The target is large ribosomal subunit protein bL28 from Bacteroides fragilis.

Target sequence: MSKICQITGKKAMIGNNVSHSKRRTKRTFDLNLFNKKFYYVEQDCWISLSLCAAGLRIINKKGLDAALNDAVAKGYCDWKTIKVVG

Starting antibody Fv, numbered sequentially along each chain: VH: EVQLVESGGGLVKPGGSLRLSCAASGFTFDYYHMHWVRQTPEKRLEWVATISWSSRKIYFPDSVKGRFTISRDNAKNSLYLQMNSLRAEDTAVYYCARGNGTPSIFLLRLMSVWGQGTTVTVSS VL: DIVMTQTPLSLSVTPGQPASISCKSSQRVVDYFGYTSLNWYLQKPGQSPQLLIYYVSDRFSGVPDRFSGSGSGTDFTLKISRVEAEDVGVYYCMQETESSDTFGGGTKVEIK

Computed backbone of the complex, before any changes:
Amino acid sequence: MSKICQITGKKAMIGNNVSHSKRRTKRTFDLNLFNKKFYYVEQDCWISLSLCAAGLRIINKKGLDAALNDAVAKGYCDWKTIKVVG
Amino acid sequence: EVQLVESGGGLVKPGGSLRLSCAASGFTFDYYHMHWVRQTPEKRLEWVATISWSSRKIYFPDSVKGRFTISRDNAKNSLYLQMNSLRAEDTAVYYCARGNGTPSIFLLRLMSVWGQGTTVTVSS
Amino acid sequence: DIVMTQTPLSLSVTPGQPASISCKSSQRVVDYFGYTSLNWYLQKPGQSPQLLIYYVSDRFSGVPDRFSGSGSGTDFTLKISRVEAEDVGVYYCMQETESSDTFGGGTKVEIK
């Protein structure tokens, strides 16, 4: 779908329909993504990231720079698309 | 209109000091990294200094490190270059240049706006 | 320091004809983000430098599409597909890394 945790690569999924019909119904749970601002000391700027709770825990554990480098290396986000907000 | 105006250039003897200023207008100065670049009489361009918007990151080439300091006053929209222990090879036109504060992190330091320059001559 | 070597030192071009300028770096020029940080500037007579190309091949806002950049490793090229009178000036390549920026020596382009 259109939203991804920029640190873990987990995607927000379409909400589901509960149905007793013969149609196959994709049951999904929304991944809770939220925007959070971080001071990125290595570049002296504020950035905004779209994260799930697991992504925030990774940042808190290993630091923003290490988490971003890992996520970029894995293809979950791209330096060109990281928003600078201050 | 986005403008950068340098001042403070002049004639100074070797070993002397000079302070350059750059007045910024037409944009939110606090949002941008700033740079000094000089052009020698031979028309070579040489990067001289960089300062981040909050002054937390400051960089110099080895040729001026320890002799030059860079500072900014965001309340006055002003950038400064303090040049000490000047040498003949420091003779140049000094430009201030603005980084690119567009929303992409990899463009922050890109020198997209330049002033008109101020001339520094170091001679006996 | 990374040395940037430009060739030729000067270039006389008939209007409407192409021009090509070479820039070679003494080592790879990769920035903090892993991108090749090779830029091109034009200084027209009596003016300050202006940005043309960044990150090898990206044209800055307002730069005509007759300007193109290319290259990889340590070898880079700026091409002007059809030189116009307003393209006269000195062209500089420039590399930037986290703690160091260096410019090439410049290439003067003239109309003959």
């Amino acid at each position: 779908m259109s939203k991804i945790c920029q640190i873990t690569g987990k995607k927000a999924m379409i909400g589901n329909n509960v149905s007793h019909s013969k149609r196959r119904t994709k049951r999904t749970f929304d991944l809770n993504l939220f925007n959070k601002k971080f001071y990125y000391v290595e570049q002296d700027c504020w950035i905004s990231l779209s994260l799930c709770a697991a992504g925030l825990r990774i940042i808190n554990k290993k630091g923003l720079d290490a988490a971003l480098n890992d996520a970029v290396a894995k293809g979950y986000c791209d330096w060109k698309t990281i928003k600078v907000v201050g | 209109e986005v403008q950068l105006v340098e001042s403070g250039g002049g004639l100074v003897k070797p070993g002397g000091s000079l302070r350059l200023s750059c007045a910024a207008s037409g944009f939110t100065f606090d949002y941008y990294h700033m740079h000094w670049v000089r052009q020698t009489p031979e028309k070579r361009l040489e990067w001289v200094a960089t300062i981040s918007w909050s002054s937390r990151k400051i960089y110099f080439p080895d040729s001026v490190k320890g002799r030059f300091t860079i500072s900014r006053d965001n309340a006055k929209n002003s950038l400064y270059l303090q040049m000490n222990s000047l040498r003949a090879e420091d003779t140049a036109v000094y430009y201030c240049a603005r980084g690119n504060g567009t929303p992409s992190i990899f463009l922050l330091r890109l020198m997209s706006v330049w002033g008109q320059g101020t001339t520094v001559t170091v001679s006996s | 320091d990374i040395v940037m070597t430009q060739t030729p030192l000067s270039l006389s071009v008939t209007p409407g004809q192409p021009a090509s300028i070479s820039c070679k770096s003494s080592q790879r020029v990769v920035d903090y983000f892993g991108y090749t940080s090779l830029n091109w500037y034009l200084q027209k007579p009596g003016q300050s430098p202006q940005l043309l190309i960044y990150y090898v091949s990206d044209r800055f806002s307002g730069v005509p599409d007759r300007f193109s950049g290319s290259g990889s490793g340590t070898d880079f090229t700026l091409k002007i597909s059809r030189v116009e009178a307003e393209d006269v000036g000195v062209y500089y390549c420039m590399q930037e890394t986290e703690s160091s920026d260096t410019f090439g020596g410049g290439t003067k382009v003239e109309i003959k």

All structures and binding outcomes here are computed predictions, not laboratory measurements.

## Trial 1

Heavy-chain K57 rests against target E42, and light-chain F33 against target Q43 and W79. If I introduce heavy-chain K57D with light-chain F33W, what happens to binding?

Result: Predicted binding decreases, so the starting design remains the incumbent, the best so far. The variant has no reliable pose. Aspartate may be repelled by E42, but this trial cannot separate the two changes.

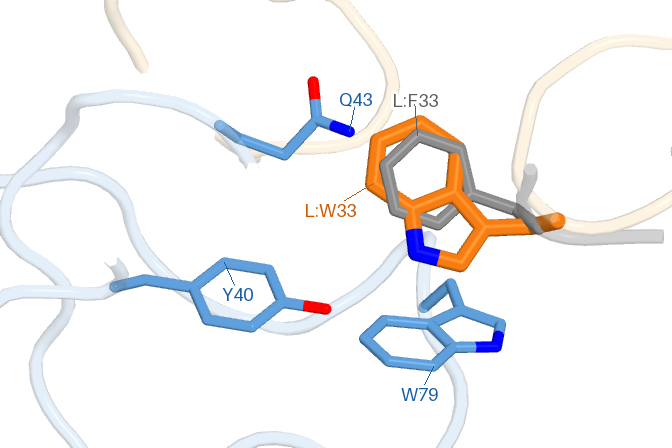
Light-chain F33W beside target Y40, Q43 and W79, with the old side chain gray, the new one orange and target residues blue. Each close-up shows one of several predicted models, with close polar atoms joined by dashes; the text follows the consensus of the predictions, so the two can differ.

## Trial 2

What is the verdict on light-chain F33W alone, which enlarges the ring lying against target Q43 and W79?

Result: Detrimental, by prediction. The new contacts are uncertain, but tryptophan may be too bulky for the space phenylalanine occupies.

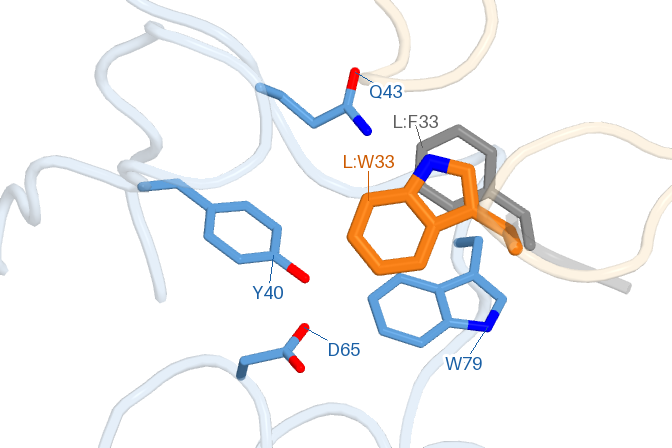
Light-chain F33W near target Y40, Q43, D65 and W79.

## Trial 3

Heavy-chain H33 grazes target Q43 and D44, S54 hydrogen-bonds to target D44, and P103 makes a backbone hydrogen bond with target V84. Heavy-chain I105 nestles among target Y40, Q43, C45, W79, I82 and V84. True or false: compared with the incumbent, heavy-chain H33N/S54H/P103I/I105F changes binding very little.

Result: False; modelled binding deteriorates, and no dependable pose emerges. Crowding at position 105 or lost bonding to D44 could contribute, though neither is tested alone.

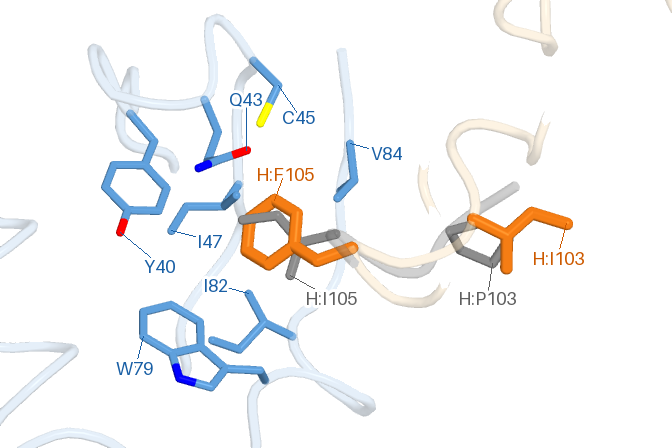
Heavy-chain P103I/I105F among target Y40, Q43, C45, I47, W79, I82 and V84.

## Trial 4

Heavy-chain H33 only brushes target Q43 and D44. Is it true, as my colleague thinks, that heavy-chain H33W binds more poorly than the incumbent?

Result: No, it is predicted to bind more strongly and becomes the incumbent. W33 packs against Q43, probably because its larger ring spans a gap that histidine leaves. That seems to outweigh losing a hydrogen bond from heavy-chain W53 to target D44 and the contact of heavy-chain L108 with target V84.

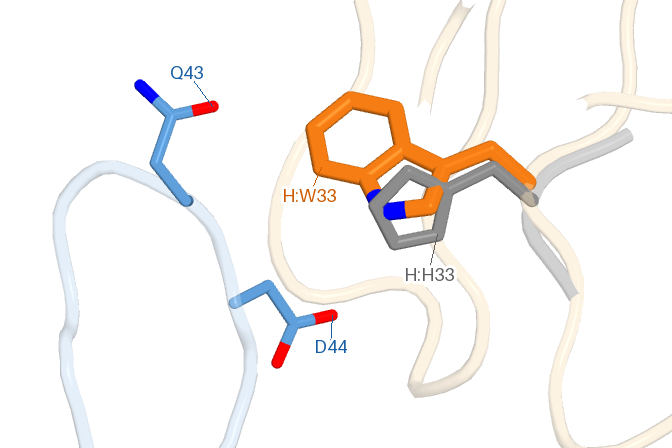
Heavy-chain H33W beside target Q43 and D44.

## Trial 5

Heavy-chain R56 hydrogen-bonds to target Y39. Is R56K a gain-of-affinity change?

Result: No, predicted affinity is about the same, and the incumbent keeps arginine. Lysine only skims target Y39 and D44, suggesting that the hydrogen bond matters little, at least while the positive charge remains.

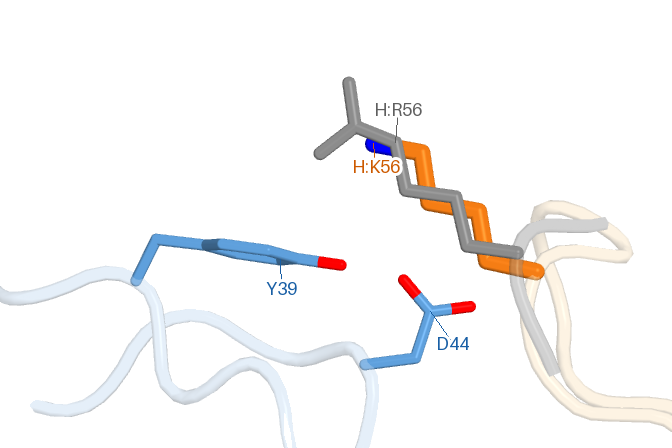
Heavy-chain R56K beside target Y39 and D44.

## Trial 6

Heavy-chain S52 sits against target D44 and hydrogen-bonds to it, while heavy-chain R56 bonds to target Y39. If I introduce S52R/R56L, what happens to binding?

Result: Computed binding falls sharply, and the variant cannot be placed with confidence. Since the Y39 bond appears dispensable, a long arginine in the small serine's place is a plausible cause, although removing the charge at 56 may also matter.

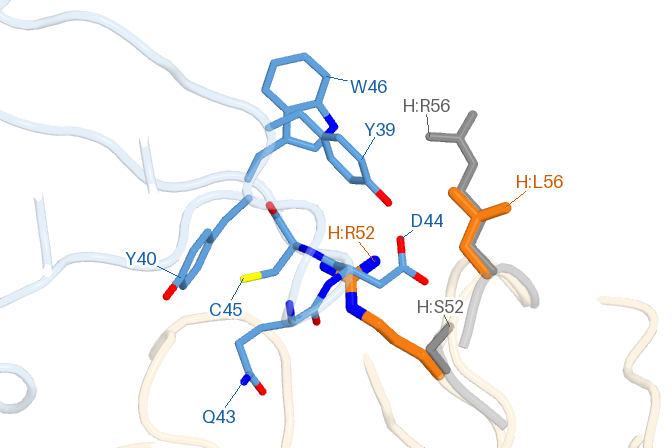
Heavy-chain S52R/R56L, laid onto the incumbent's pose, near target Y39, Q43, D44 and W46.

## Trial 7

Heavy-chain W33 touches target Q43, while heavy-chain K57 meets target E42 and bonds to the V41 backbone. Light-chain Y32 bonds to target Y40 and D65 and touches E42; light-chain F33 lies against target Q43 and W79. Verdict on heavy-chain W33H/K57V with light-chain Y32S/F33R?

Result: Strongly detrimental in the prediction, with no trustworthy pose. Replacing three large aromatic side chains probably strips away packing, and W33H undoes an earlier gain.

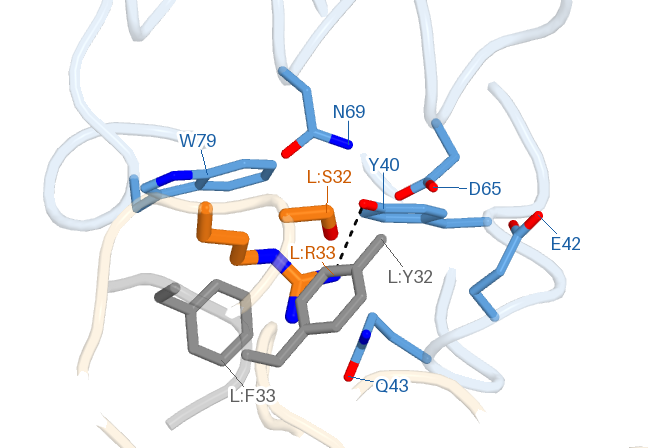
Light-chain Y32S/F33R near target Y40, E42, Q43, D65 and W79.

## Trial 8

Heavy-chain W33 contacts target Q43, K57 contacts target V41 and E42, and P103 bonds to the target's V84 backbone. Light-chain F33 covers target Q43 and W79. True or false: heavy-chain W33H/K57I/P103L with light-chain F33R changes the incumbent's binding very little.

Result: False; predicted binding deteriorates greatly, and the contacts are unresolved. As in the previous trial, both aromatic partners of Q43 are replaced, which may explain the loss. K57I and P103L cannot be judged separately.

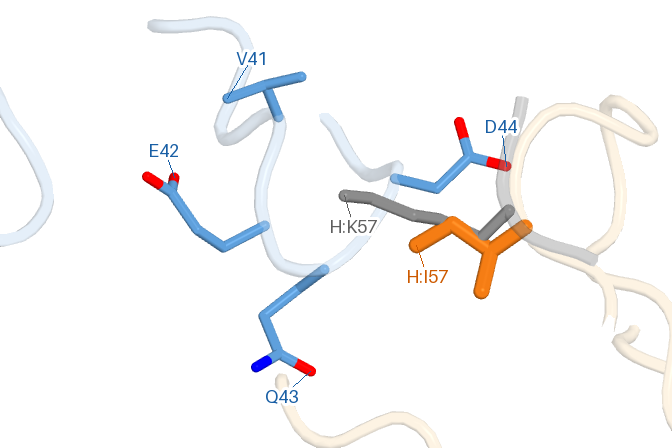
Heavy-chain K57I beside target V41, E42, Q43 and D44.

## Trial 9

Heavy-chain P103 pairs its backbone with target V84, and heavy-chain F106 leans on target K80. My colleague thinks P103V/F106L binds more poorly than the incumbent. Is that so?

Result: No, modelled binding is stronger, and both changes carry forward. L106 reaches target W79 as well as K80, while V103 loses the backbone bond and just grazes target K83. Heavy-chain Y31 gains contact with target G86, and heavy-chain W53 and S104 gain bonds to target D44 and the K80 backbone, respectively. Light-chain Y32 loses its bond to target Y40, and light-chain Y35 its K80 contact. Leucine may fit better, but neither change is isolated.

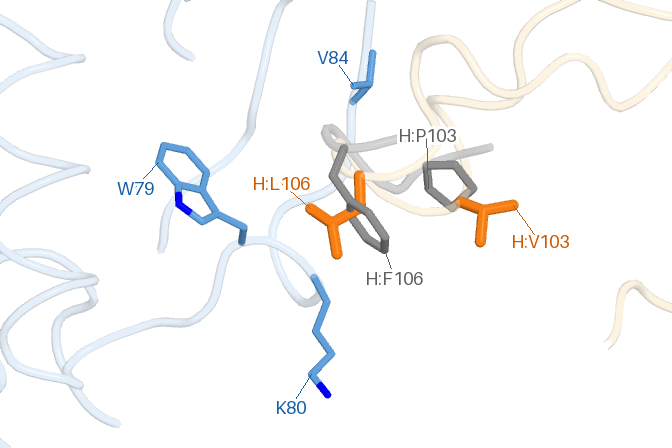
Heavy-chain P103V/F106L near target W79, K80 and V84.

## Trial 10

Heavy-chain S54 bonds to target D44 through both backbone and side chain, and light-chain F33 meets target Q43 and W79. Does heavy-chain S54Y with light-chain F33E bring a gain in affinity?

Result: No, it greatly reduces predicted affinity and leaves the pose uncertain. Tyrosine may not fit where serine approaches D44, and charged glutamate is probably a poor substitute for a ring against W79.

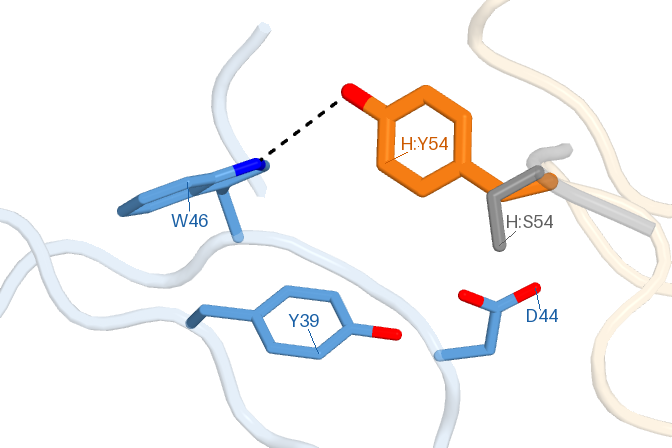
Heavy-chain S54Y beside target Y39, D44 and W46.

## Trial 11

Heavy-chain W53 presses against target D44 and hydrogen-bonds to its backbone and side chain. If I introduce W53G, what happens to binding?

Result: Predicted binding increases, making this the incumbent. Glycine hardly reaches D44, so its own contacts do not explain the gain. Heavy-chain W33 adds a bond to the target's Q43 backbone and light-chain Y32 gains contact with target E42, suggesting that less bulk lets the loops settle differently.

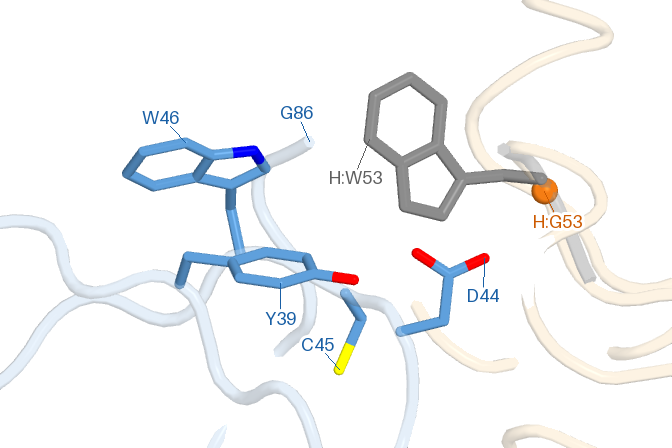
Heavy-chain W53G near target Y39, D44, C45, W46 and G86.

## Trial 12

In the heavy chain, K57 rests on target E42, while G53 grazes target D44, T102 target K83 and V84, and V103 target K83. Verdict on heavy-chain G53S/K57I/T102P/V103P?

Result: Beneficial, as computed, and all four changes enter the incumbent. S53 bonds to D44 through its backbone, and I57 lies against target Q43 and D44. P102 and heavy-chain L108 pack against V84, and the restored P103 regains its backbone bond there. Heavy-chain S104 and I105 lose bonds to the target backbone at K80 and I82, and L108 leaves Q43. Adjacent prolines may stiffen CDR-H3 in a useful shape, but the credit belongs to the set.

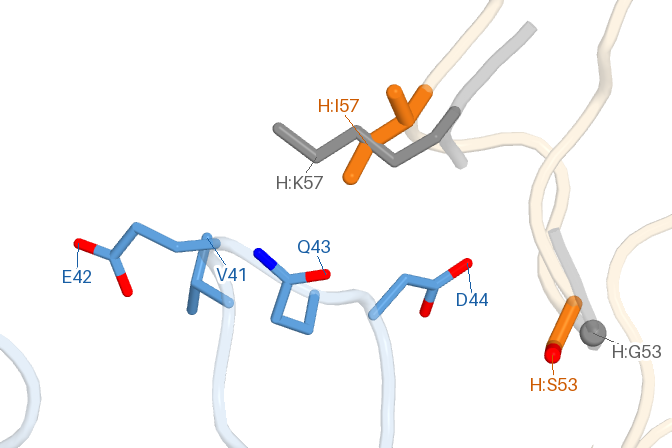
Heavy-chain G53S/K57I beside target V41, E42, Q43 and D44.

## Trial 13

Light-chain F33 still lies against target Q43 and W79. True or false: compared with the incumbent, light-chain F33R alone changes binding very little.

Result: False; predicted binding deteriorates sharply. Arginine keeps contact with W79 but not Q43, and neighboring light-chain Y32 loses its hydrogen bond to target D65. A flexible, charged side chain apparently cannot support this part of CDR-L1 as phenylalanine does.

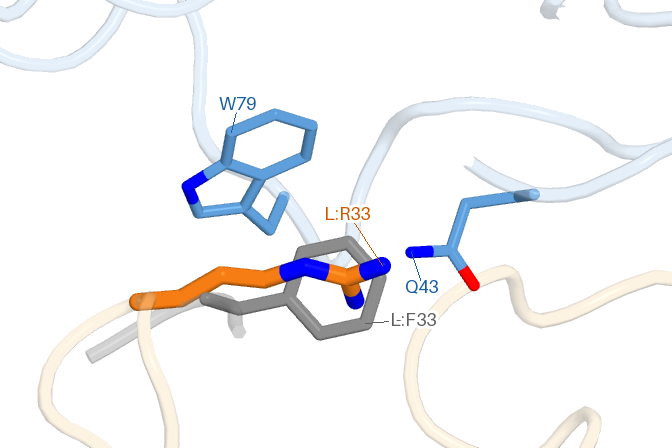
Light-chain F33R beside target Q43 and W79.

## Trial 14

Heavy-chain S104 skims target I82 and V84, and heavy-chain L108 contacts target C45 and V84. Light-chain F33 meets target Q43 and W79, while light-chain Y35 bonds to target D78 and rests on W79 and K80. Does heavy-chain S104I/L108T with light-chain F33Q/Y35Q bind more poorly than the incumbent, as my colleague thinks?

Result: Yes, predicted binding is far weaker, with no reliable pose. Three changes trade nonpolar or aromatic side chains for smaller polar ones, plausibly weakening the packing around W79 and V84.

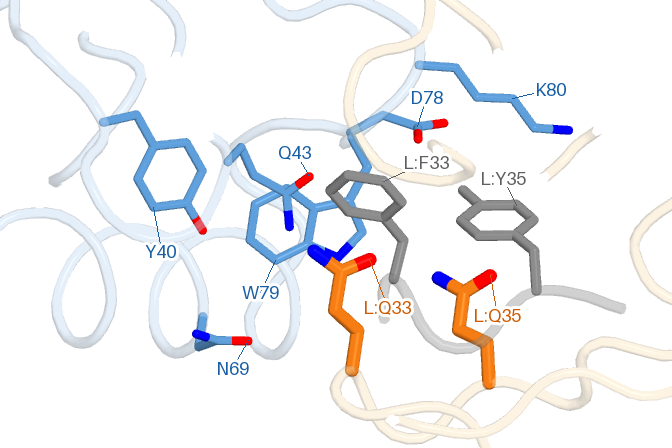
Light-chain F33Q/Y35Q near target Q43, D78, W79 and K80.

## Trial 15

Heavy-chain W33 packs against target Q43 and bonds to its backbone. Is heavy-chain W33N a gain-of-affinity change?

Result: No, it reduces computed affinity by a large margin. Asparagine makes no lasting target contact, probably because it is too short, and heavy-chain I105 also loses touch with Q43. A new bond from heavy-chain S53 to the target's D44 backbone does not compensate.

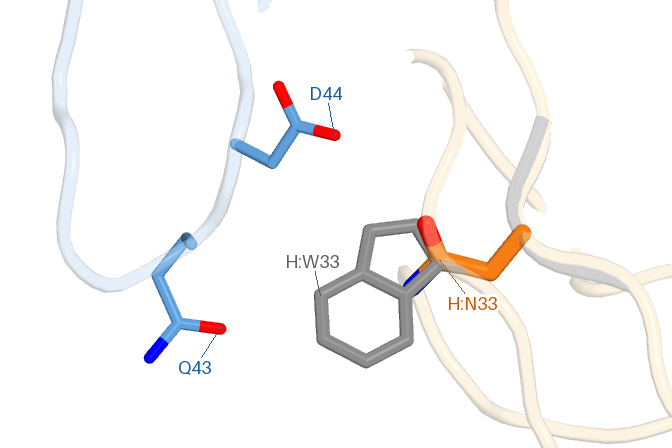
Heavy-chain W33N beside target Q43 and D44.

## Trial 16

Light-chain F33 sets its ring against target Q43 and W79. If I introduce light-chain F33M, what happens to binding?

Result: Modelled binding decreases, and the incumbent stands. Methionine touches both residues and light-chain Y32 gains contact with Q43, so the contacts alone do not explain the loss. A flat, rigid ring may simply fit better than a flexible chain.

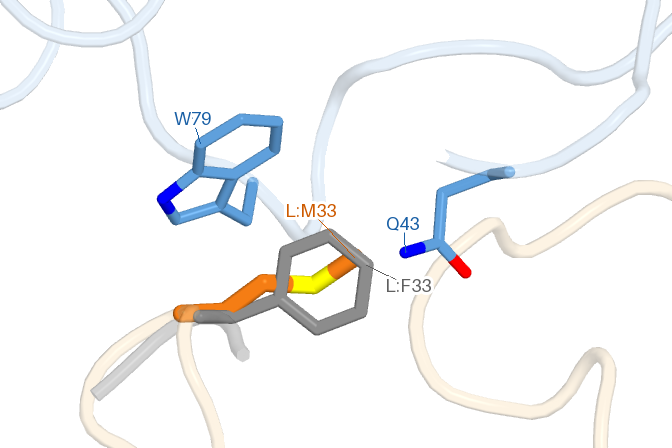
Light-chain F33M beside target Q43 and W79.

## What does this target want from a binder?

The best design overall comes from trial 12 and is predicted to bind far better than the start. It differs by heavy-chain H33W/W53S/K57I/T102P/F106L.

Final sequence: VH: EVQLVESGGGLVKPGGSLRLSCAASGFTFDYYWMHWVRQTPEKRLEWVATISSSSRIIYFPDSVKGRFTISRDNAKNSLYLQMNSLRAEDTAVYYCARGNGPPSILLLRLMSVWGQGTTVTVSS VL: DIVMTQTPLSLSVTPGQPASISCKSSQRVVDYFGYTSLNWYLQKPGQSPQLLIYYVSDRFSGVPDRFSGSGSGTDFTLKISRVEAEDVGVYYCMQETESSDTFGGGTKVEIK

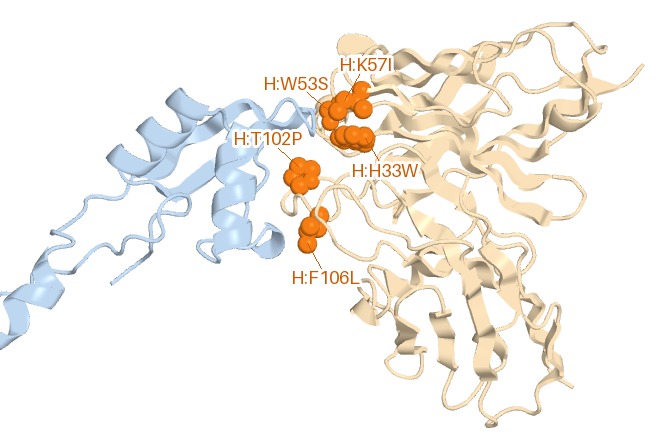
The whole final complex, with the target pale blue, the binder pale orange and side chains that differ from the start as orange spheres.

The predictions most clearly favor two aromatic residues around target Q43: tryptophan at heavy-chain 33 and phenylalanine at light-chain 33, which also meets target W79. Around target D44, they favor small hydrogen-bonding residues, with serines at heavy-chain 52 to 54 and isoleucine nearby at 57. Heavy-chain 56 accepts arginine or lysine.

Along target W79 to V84, the favored design offers nonpolar heavy-chain P102, I105, L106 and L108, plus a backbone bond from P103. Light-chain Y32 and Y35 add hydrogen bonds to target D65 and D78. These preferences, like those at heavy-chain 52, 54 and 57, rest on modelled contacts and combined changes, so they are less certain.

The predictions argue against histidine or asparagine at heavy-chain 33, tryptophan at heavy-chain 53, and tryptophan, methionine or especially arginine at light-chain 33. Bulky residues at heavy-chain 52 or 54 also look unfavorable, though they appear only alongside other changes.